# Shaping a minibinder against a DinB-like protein

The target is a DinB-like domain-containing protein from Sporosarcina, or possibly a single domain of it. Its binding site is largely helical, bordered by strand segments and loops. The binder is a 92-residue miniprotein.

Target sequence: MGALQQFSMARGYTLGLVKRVDEQVWDAQPEGFSNTIRWNVGHIYSLTEDLLNRAMNDYPVDKLEWAEFFAPGTSPSTWPSTPPAKEELFAAMKDQGKRISQLTEQQLVHQLSTPISIGKFITMETAEEVLQFLTWHEGMHAGLIDGLLKVNK

Starting binder: SALRLFAFFADLMASLNASPEERKEFKENFPDMKEELEDFLKELLEDAEDDEMDEGDRELTRALVEEMREDFDGRARVIILMADEDEEEARR

The two are predicted to dock like this:
Amino acid sequence: MGALQQFSMARGYTLGLVKRVDEQVWDAQPEGFSNTIRWNVGHIYSLTEDLLNRAMNDYPVDKLEWAEFFAPGTSPSTWPSTPPAKEELFAAMKDQGKRISQLTEQQLVHQLSTPISIGKFITMETAEEVLQFLTWHEGMHAGLIDGLLKVNK
Amino acid sequence: SALRLFAFFADLMASLNASPEERKEFKENFPDMKEELEDFLKELLEDAEDDEMDEGDRELTRALVEEMREDFDGRARVIILMADEDEEEARR
């Protein structure tokens, strides 16, 4: 199960970046950044829930209401109320990693009835392909988090 | 092409741990790299205007365009700042 191991490595890296970062740094928004660490962590979580829930009938989805804060097209400036706390987000990321680690090969090779496309560039036809995309997507946002940490020292 | 863009992002992901020489090279090549990125993102946005494409996919595509642009711009800013610091250290 290469896809599960790769996802676990990406999640471990993300959690390592944010584990000991103060709450106030989570909301720092340096000039030129449209978003914050809190948004990036929430966005990784929320997109992963959304796409896996679309990819599998029996995905144990959680916290779908967090899409109000973190779905594509959102930003800290559009938050409707107090966003989830750092500890809630960190615990949710760990729980999501655990739920994903329990996915079976049969769930991962399941063919989507409606493939997910990014423009005409990528078409994802299995849950495993969706998970591989999400691993790449998390890596991109972890890079943004690392950049924010470096600039906010 | 798509392969060039993936290589581009992999290279950018590595560059926060780059040497002073690598950071200088990035700073010098940044305008061309930005132009290539924006050309690819424009193609994705044109794809996202196709009303035969699922609305969920169009929204995801538009979101990823903005995320890739922001990732490139954010990392580039950090690398260029570090390159400028390298140049000041070399003058001492």

The binder's helix 3 runs across the site, from the target's strand residues Ile116 and Ile118, past a cluster formed by His43, His137 and His141, to the loop around Phe33. Helices 1 and 2 add contacts, notably around target Phe121. All structures here are modelled, and each effect on binding comes from a computed interface score rather than an experiment.

## The histidine cluster and its surroundings

The first mutant combines L60W and E67H in helix 3. Binder Leu60 only grazes target Leu47, Ile116 and Ile118, while Glu67 hydrogen-bonds to the target's His43, His137 and His141. The result is a large predicted loss, and the starting design remains the running best. The binder can no longer be placed reliably, so there are no new contacts to interpret. Tryptophan's bulk, the missing carboxylate or both could be responsible.

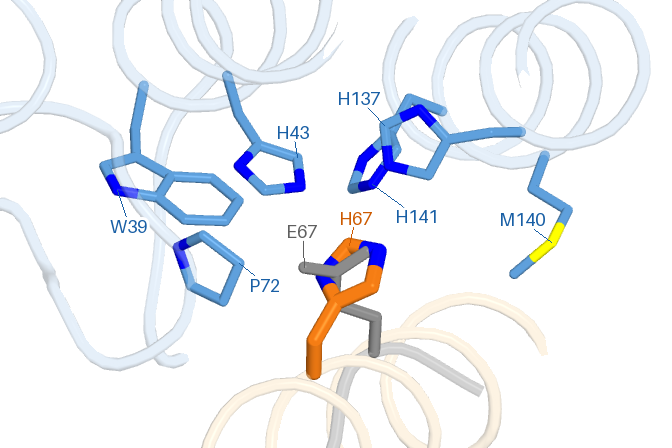
E67H near target His43, His137 and His141, with the old side chain in gray, the new one in orange and target residues in blue. Each close-up shows one of several predicted models, with close polar atoms joined by dashes; only those that persist from model to model count as bonds in the text.

Next come L64T and E67M, replacing a leucine that rests against target Ile118 and Phe133 and the glutamate bonded to the histidines. The modelled interface deteriorates, and both are dropped. Thr64 touches target Ile118 and Trp136, while Met67 lies against Trp136, His137, Met140 and His141 without hydrogen bonds. Methionine seems to fill the space without satisfying the histidines, though threonine's lost contact with Phe133 may also matter.

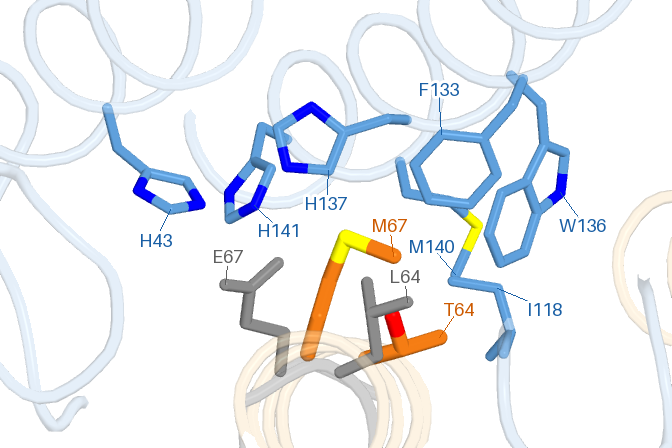
L64T and E67M with target Ile118, Phe133, Trp136, Met140 and the histidine cluster.

E67D shortens the same histidine-bonded side chain by one methylene. It is predicted to be tolerated, but brings no gain and is not kept. Asp67 still hydrogen-bonds to target His43 and His137, though not to His141, suggesting that the carboxylate matters more than its exact reach.

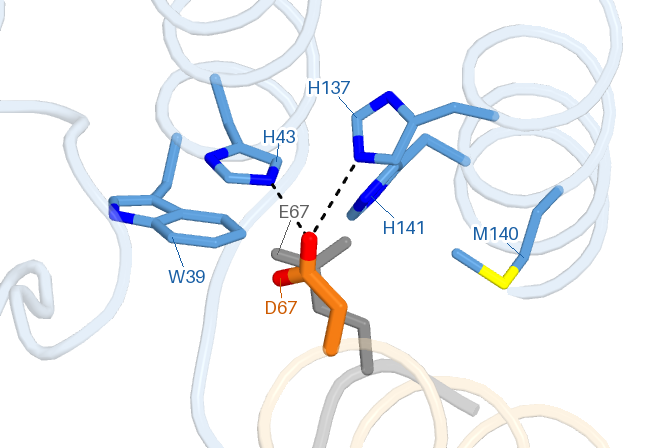
E67D beside target Trp39, His43, His137 and His141.

Farther along helix 3, R77V removes an arginine that hydrogen-bonds to the backbone of target Gly32. The score is essentially unchanged, and arginine stays. Valine merely brushes target Glu31 and Gly32, so that peripheral hydrogen bond probably contributes little.

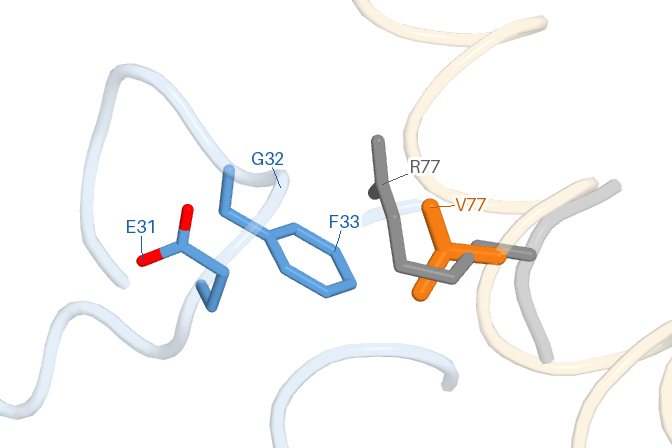
R77V next to target Glu31, Gly32 and Phe33.

## The strand edge and the helical face

N17D alters a helix 1 residue with no consistent target contact, and the accompanying L60F replaces the leucine that skims target Leu47, Ile116 and Ile118. This mutant comes out ahead in the prediction and becomes the running best. Phe60 sits firmly against those residues and target Phe133, plausibly filling a hydrophobic hollow that leucine leaves partly empty. Asp17 forms a salt bridge with target Lys150, although it also approaches the like-charged Asp146. Either substitution, or both, could supply the gain.

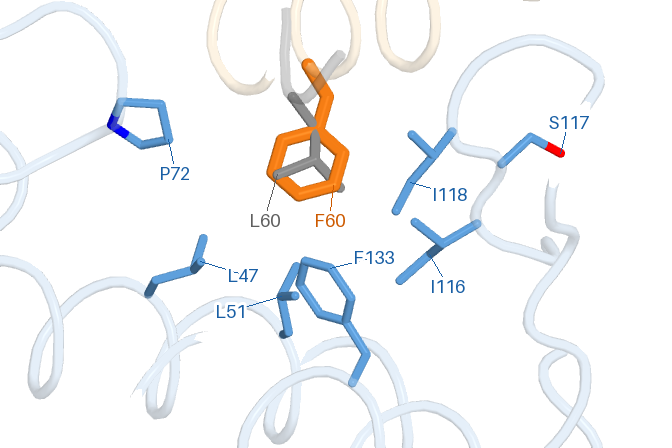
L60F among target Leu47, Ile116, Ile118 and Phe133.

A2F and R75F introduce rings at widely separated positions. Binder Ala2 touches target Phe121, and Arg75 lies over target Gly143 and Leu144. The mutant scores about level with the running best and is set aside. Phe2 additionally reaches target Ile122 and Phe75 reaches Met140, but binder Phe60 loses target Leu47 and binder Met68 loses Trp136 and Met140. The changes in packing may simply cancel.

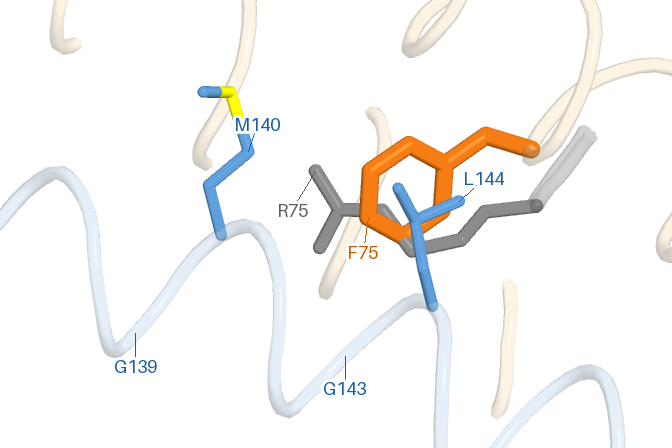
R75F over target Gly139, Met140, Gly143 and Leu144.

F6V and E70D both trim side chains. In the running best, Phe6 contacts target Trp136 and Glu70 hydrogen-bonds to target Ser34. The prediction hardly moves, and neither is retained. Val6 has no stable partner on the target, while Asp70 preserves the bond to Ser34. The aromatic contact appears dispensable in this setting.

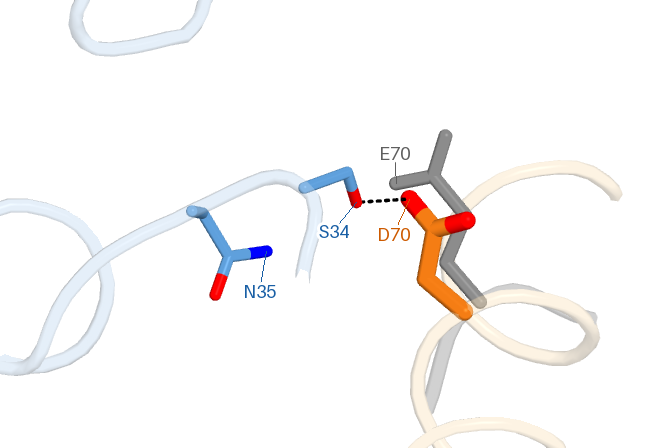
E70D beside target Ser34 and Asn35.

E67L, made alone, puts a hydrocarbon side chain in place of the glutamate bonded to the target histidines. It is far inferior by the score and is discarded, with no dependable model of the bound state. Here position 67 alone accounts for the loss, probably because leucine cannot accept hydrogen bonds and would cover polar groups without giving them a partner.

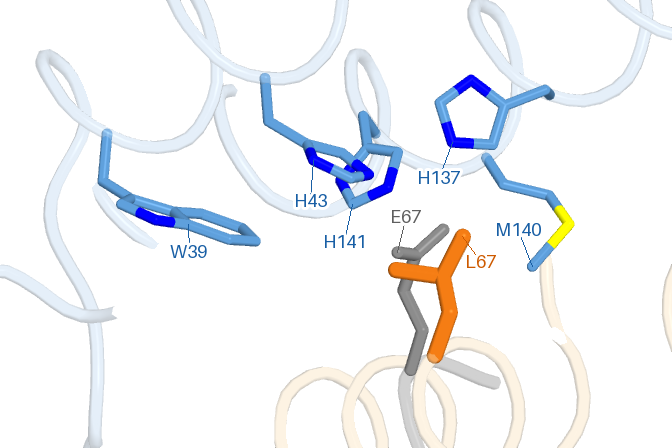
E67L with target His43, His137, Met140 and His141.

A2L enlarges the alanine beside target Phe121, while L64Q places an amide where leucine meets target Ile118 and Phe133. The pair is neutral in the prediction and is not carried forward. Leu2 makes only glancing contact with Phe121, and Gln64 keeps the old leucine's partners. Its methylenes may stand in for leucine, reaching Phe133 where the shorter threonine does not.

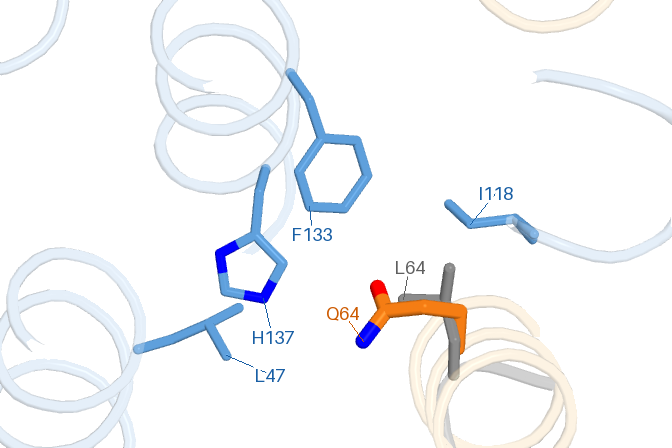
L64Q near target Leu47, Ile118, Phe133 and His137.

Another mutant pairs L3F, at a helix 1 position with no persistent target contact, with E70D, at the glutamate bonded to target Ser34. There is no clear predicted gain or loss, so the running best stands. Phe3 also fails to engage the target, and aspartate again maintains the hydrogen bond, which probably explains the indifference.

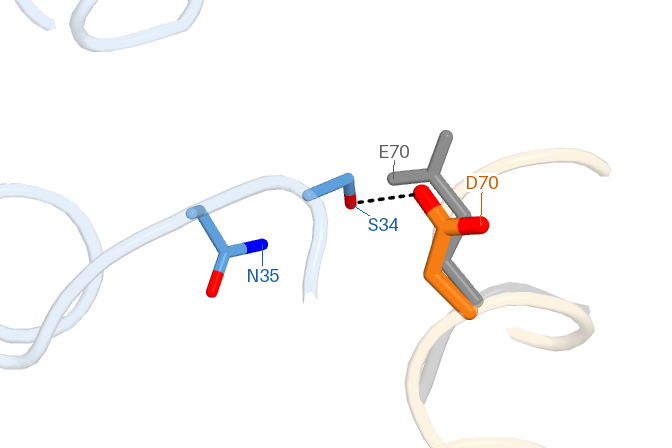
E70D and the target's Ser34 and Asn35.

M53A shortens a binder loop residue lying against target Ser117 and Gly119. Alongside it, F60Y adds a hydroxyl to the ring nestled among target Leu47, Ile116, Ile118 and Phe133. Together they are predicted to be highly damaging, and both are rejected. Ala53 loses hold of the target, while Tyr60 exchanges Ile116 for Pro72. Binder Asp50 also loses its salt bridge to target Lys120, although binder Asp57 gains one to Arg54. Burying a hydroxyl in a greasy hollow could be costly, as could loosening the loop, and this mutant cannot separate the two.

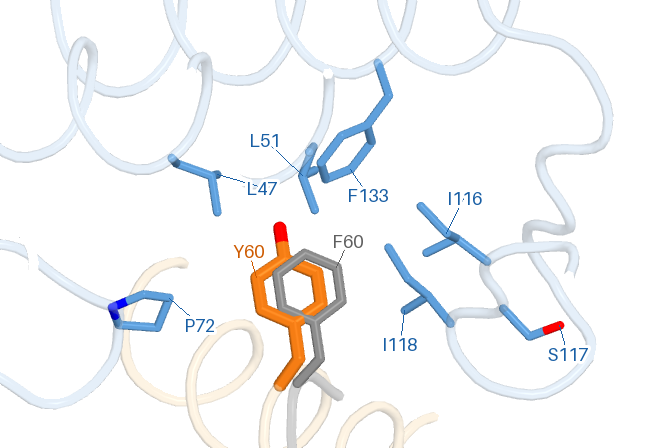
F60Y among target Leu47, Pro72, Ile116, Ile118 and Phe133.

## The rim and the centre

S1G removes the side chain of the binder's N-terminal serine, which has no regular contact with the target. The mutant is comparable by the score, and serine is kept. Glycine makes no steady contact either, and binder Ala2 slips off target Phe121 at little apparent cost.

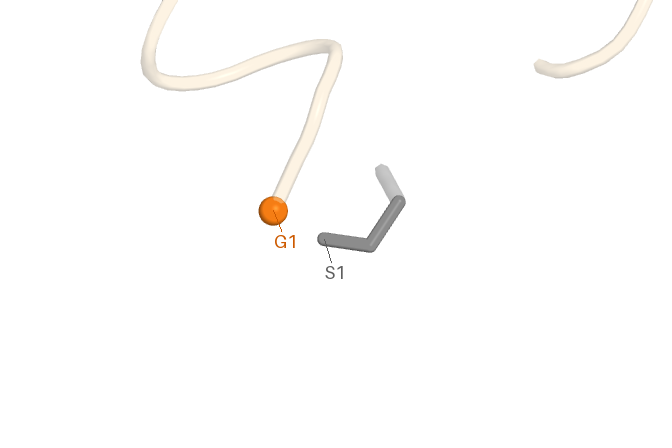
S1G, with no target residue near enough to be drawn.

R75M replaces the helix 3 arginine that covers target Gly143 and Leu144. The modelled interface improves, making this the running best. Met75 covers the same residues; elsewhere, binder Ala2 picks up target Ile122 and binder Val78 leaves target Val151. A flexible, uncharged chain probably suits this nonpolar patch better than arginine does. Phenylalanine, tried together with A2F, gives no such gain, so shape may count too.

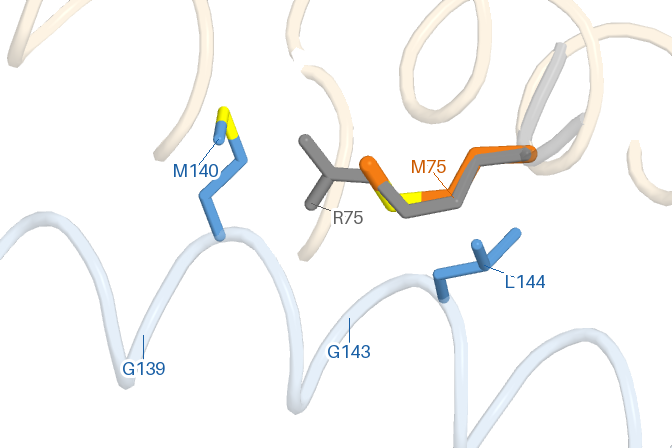
R75M against target Gly139, Met140, Gly143 and Leu144.

D50E lengthens the loop aspartate that pairs with target Lys120, and E67S shortens the glutamate at the histidine cluster. This mutant comes out far behind in the prediction and is dropped. Glu50 keeps the salt bridge, whereas Ser67 hydrogen-bonds only to target His141. Given the other variants at position 67, the missing carboxylate is the likelier cause, though D50E is not tested alone.

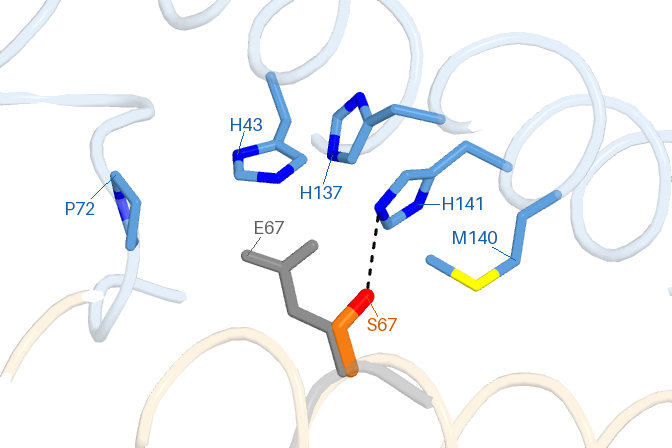
E67S near target His43, Pro72, His137 and His141.

E70N and R77Y both face the target's loop around Phe33. Binder Glu70 hydrogen-bonds to Ser34 there, and Arg77 now bonds to the backbone of target Glu31. The pair yields a predicted gain and is adopted. Asn70 only lightly touches target Ser34 and Leu144, while Tyr77 settles against Phe33. Aromatic packing, which valine cannot offer, may be worth more here than the former hydrogen bonds, but removing the charge at position 70 could also contribute.

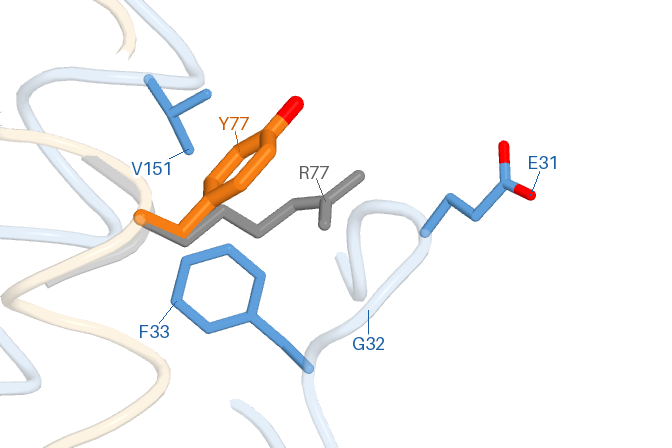
R77Y with target Glu31, Gly32, Phe33 and Val151.

## The interface as a whole

The best design overall carries N17D, L60F, E70N, R75M and R77Y. It is far superior to the start by the score, and its interface is predicted with confidence.

Final binder: SALRLFAFFADLMASLDASPEERKEFKENFPDMKEELEDFLKELLEDAEDDEMDEGDREFTRALVEEMRNDFDGMAYVIILMADEDEEEARR

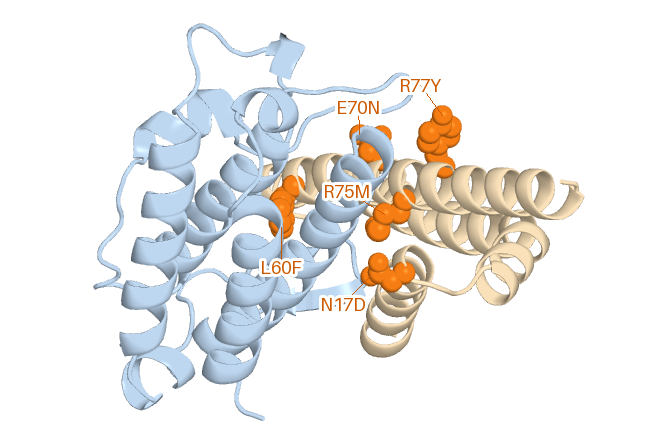
The final complex, with the target pale blue, the binder pale orange and side chains that differ from the start as orange spheres.

Above all, the predictions favor a carboxylate at binder position 67, facing target His43, His137 and His141. Glutamate or aspartate serves, while every mutant lacking it falls behind. On either side they favor nonpolar packing: methionine at 75 over target Gly143 and Leu144, and probably phenylalanine at 60 in the hollow by target Ile118 and Phe133. Position 64 accepts leucine or glutamine.

At the rim, the favored design sets Tyr77 against target Phe33, Asp17 opposite target Lys150 and Met53 on the strand edge, with a neutral Asn70, although the evidence for each comes from paired substitutions. The changes tried near the binder's N-terminus make little difference. The predictions argue against removing the acid at 67 and, less certainly, against tryptophan or tyrosine at 60, threonine at 64 and truncation of Met53.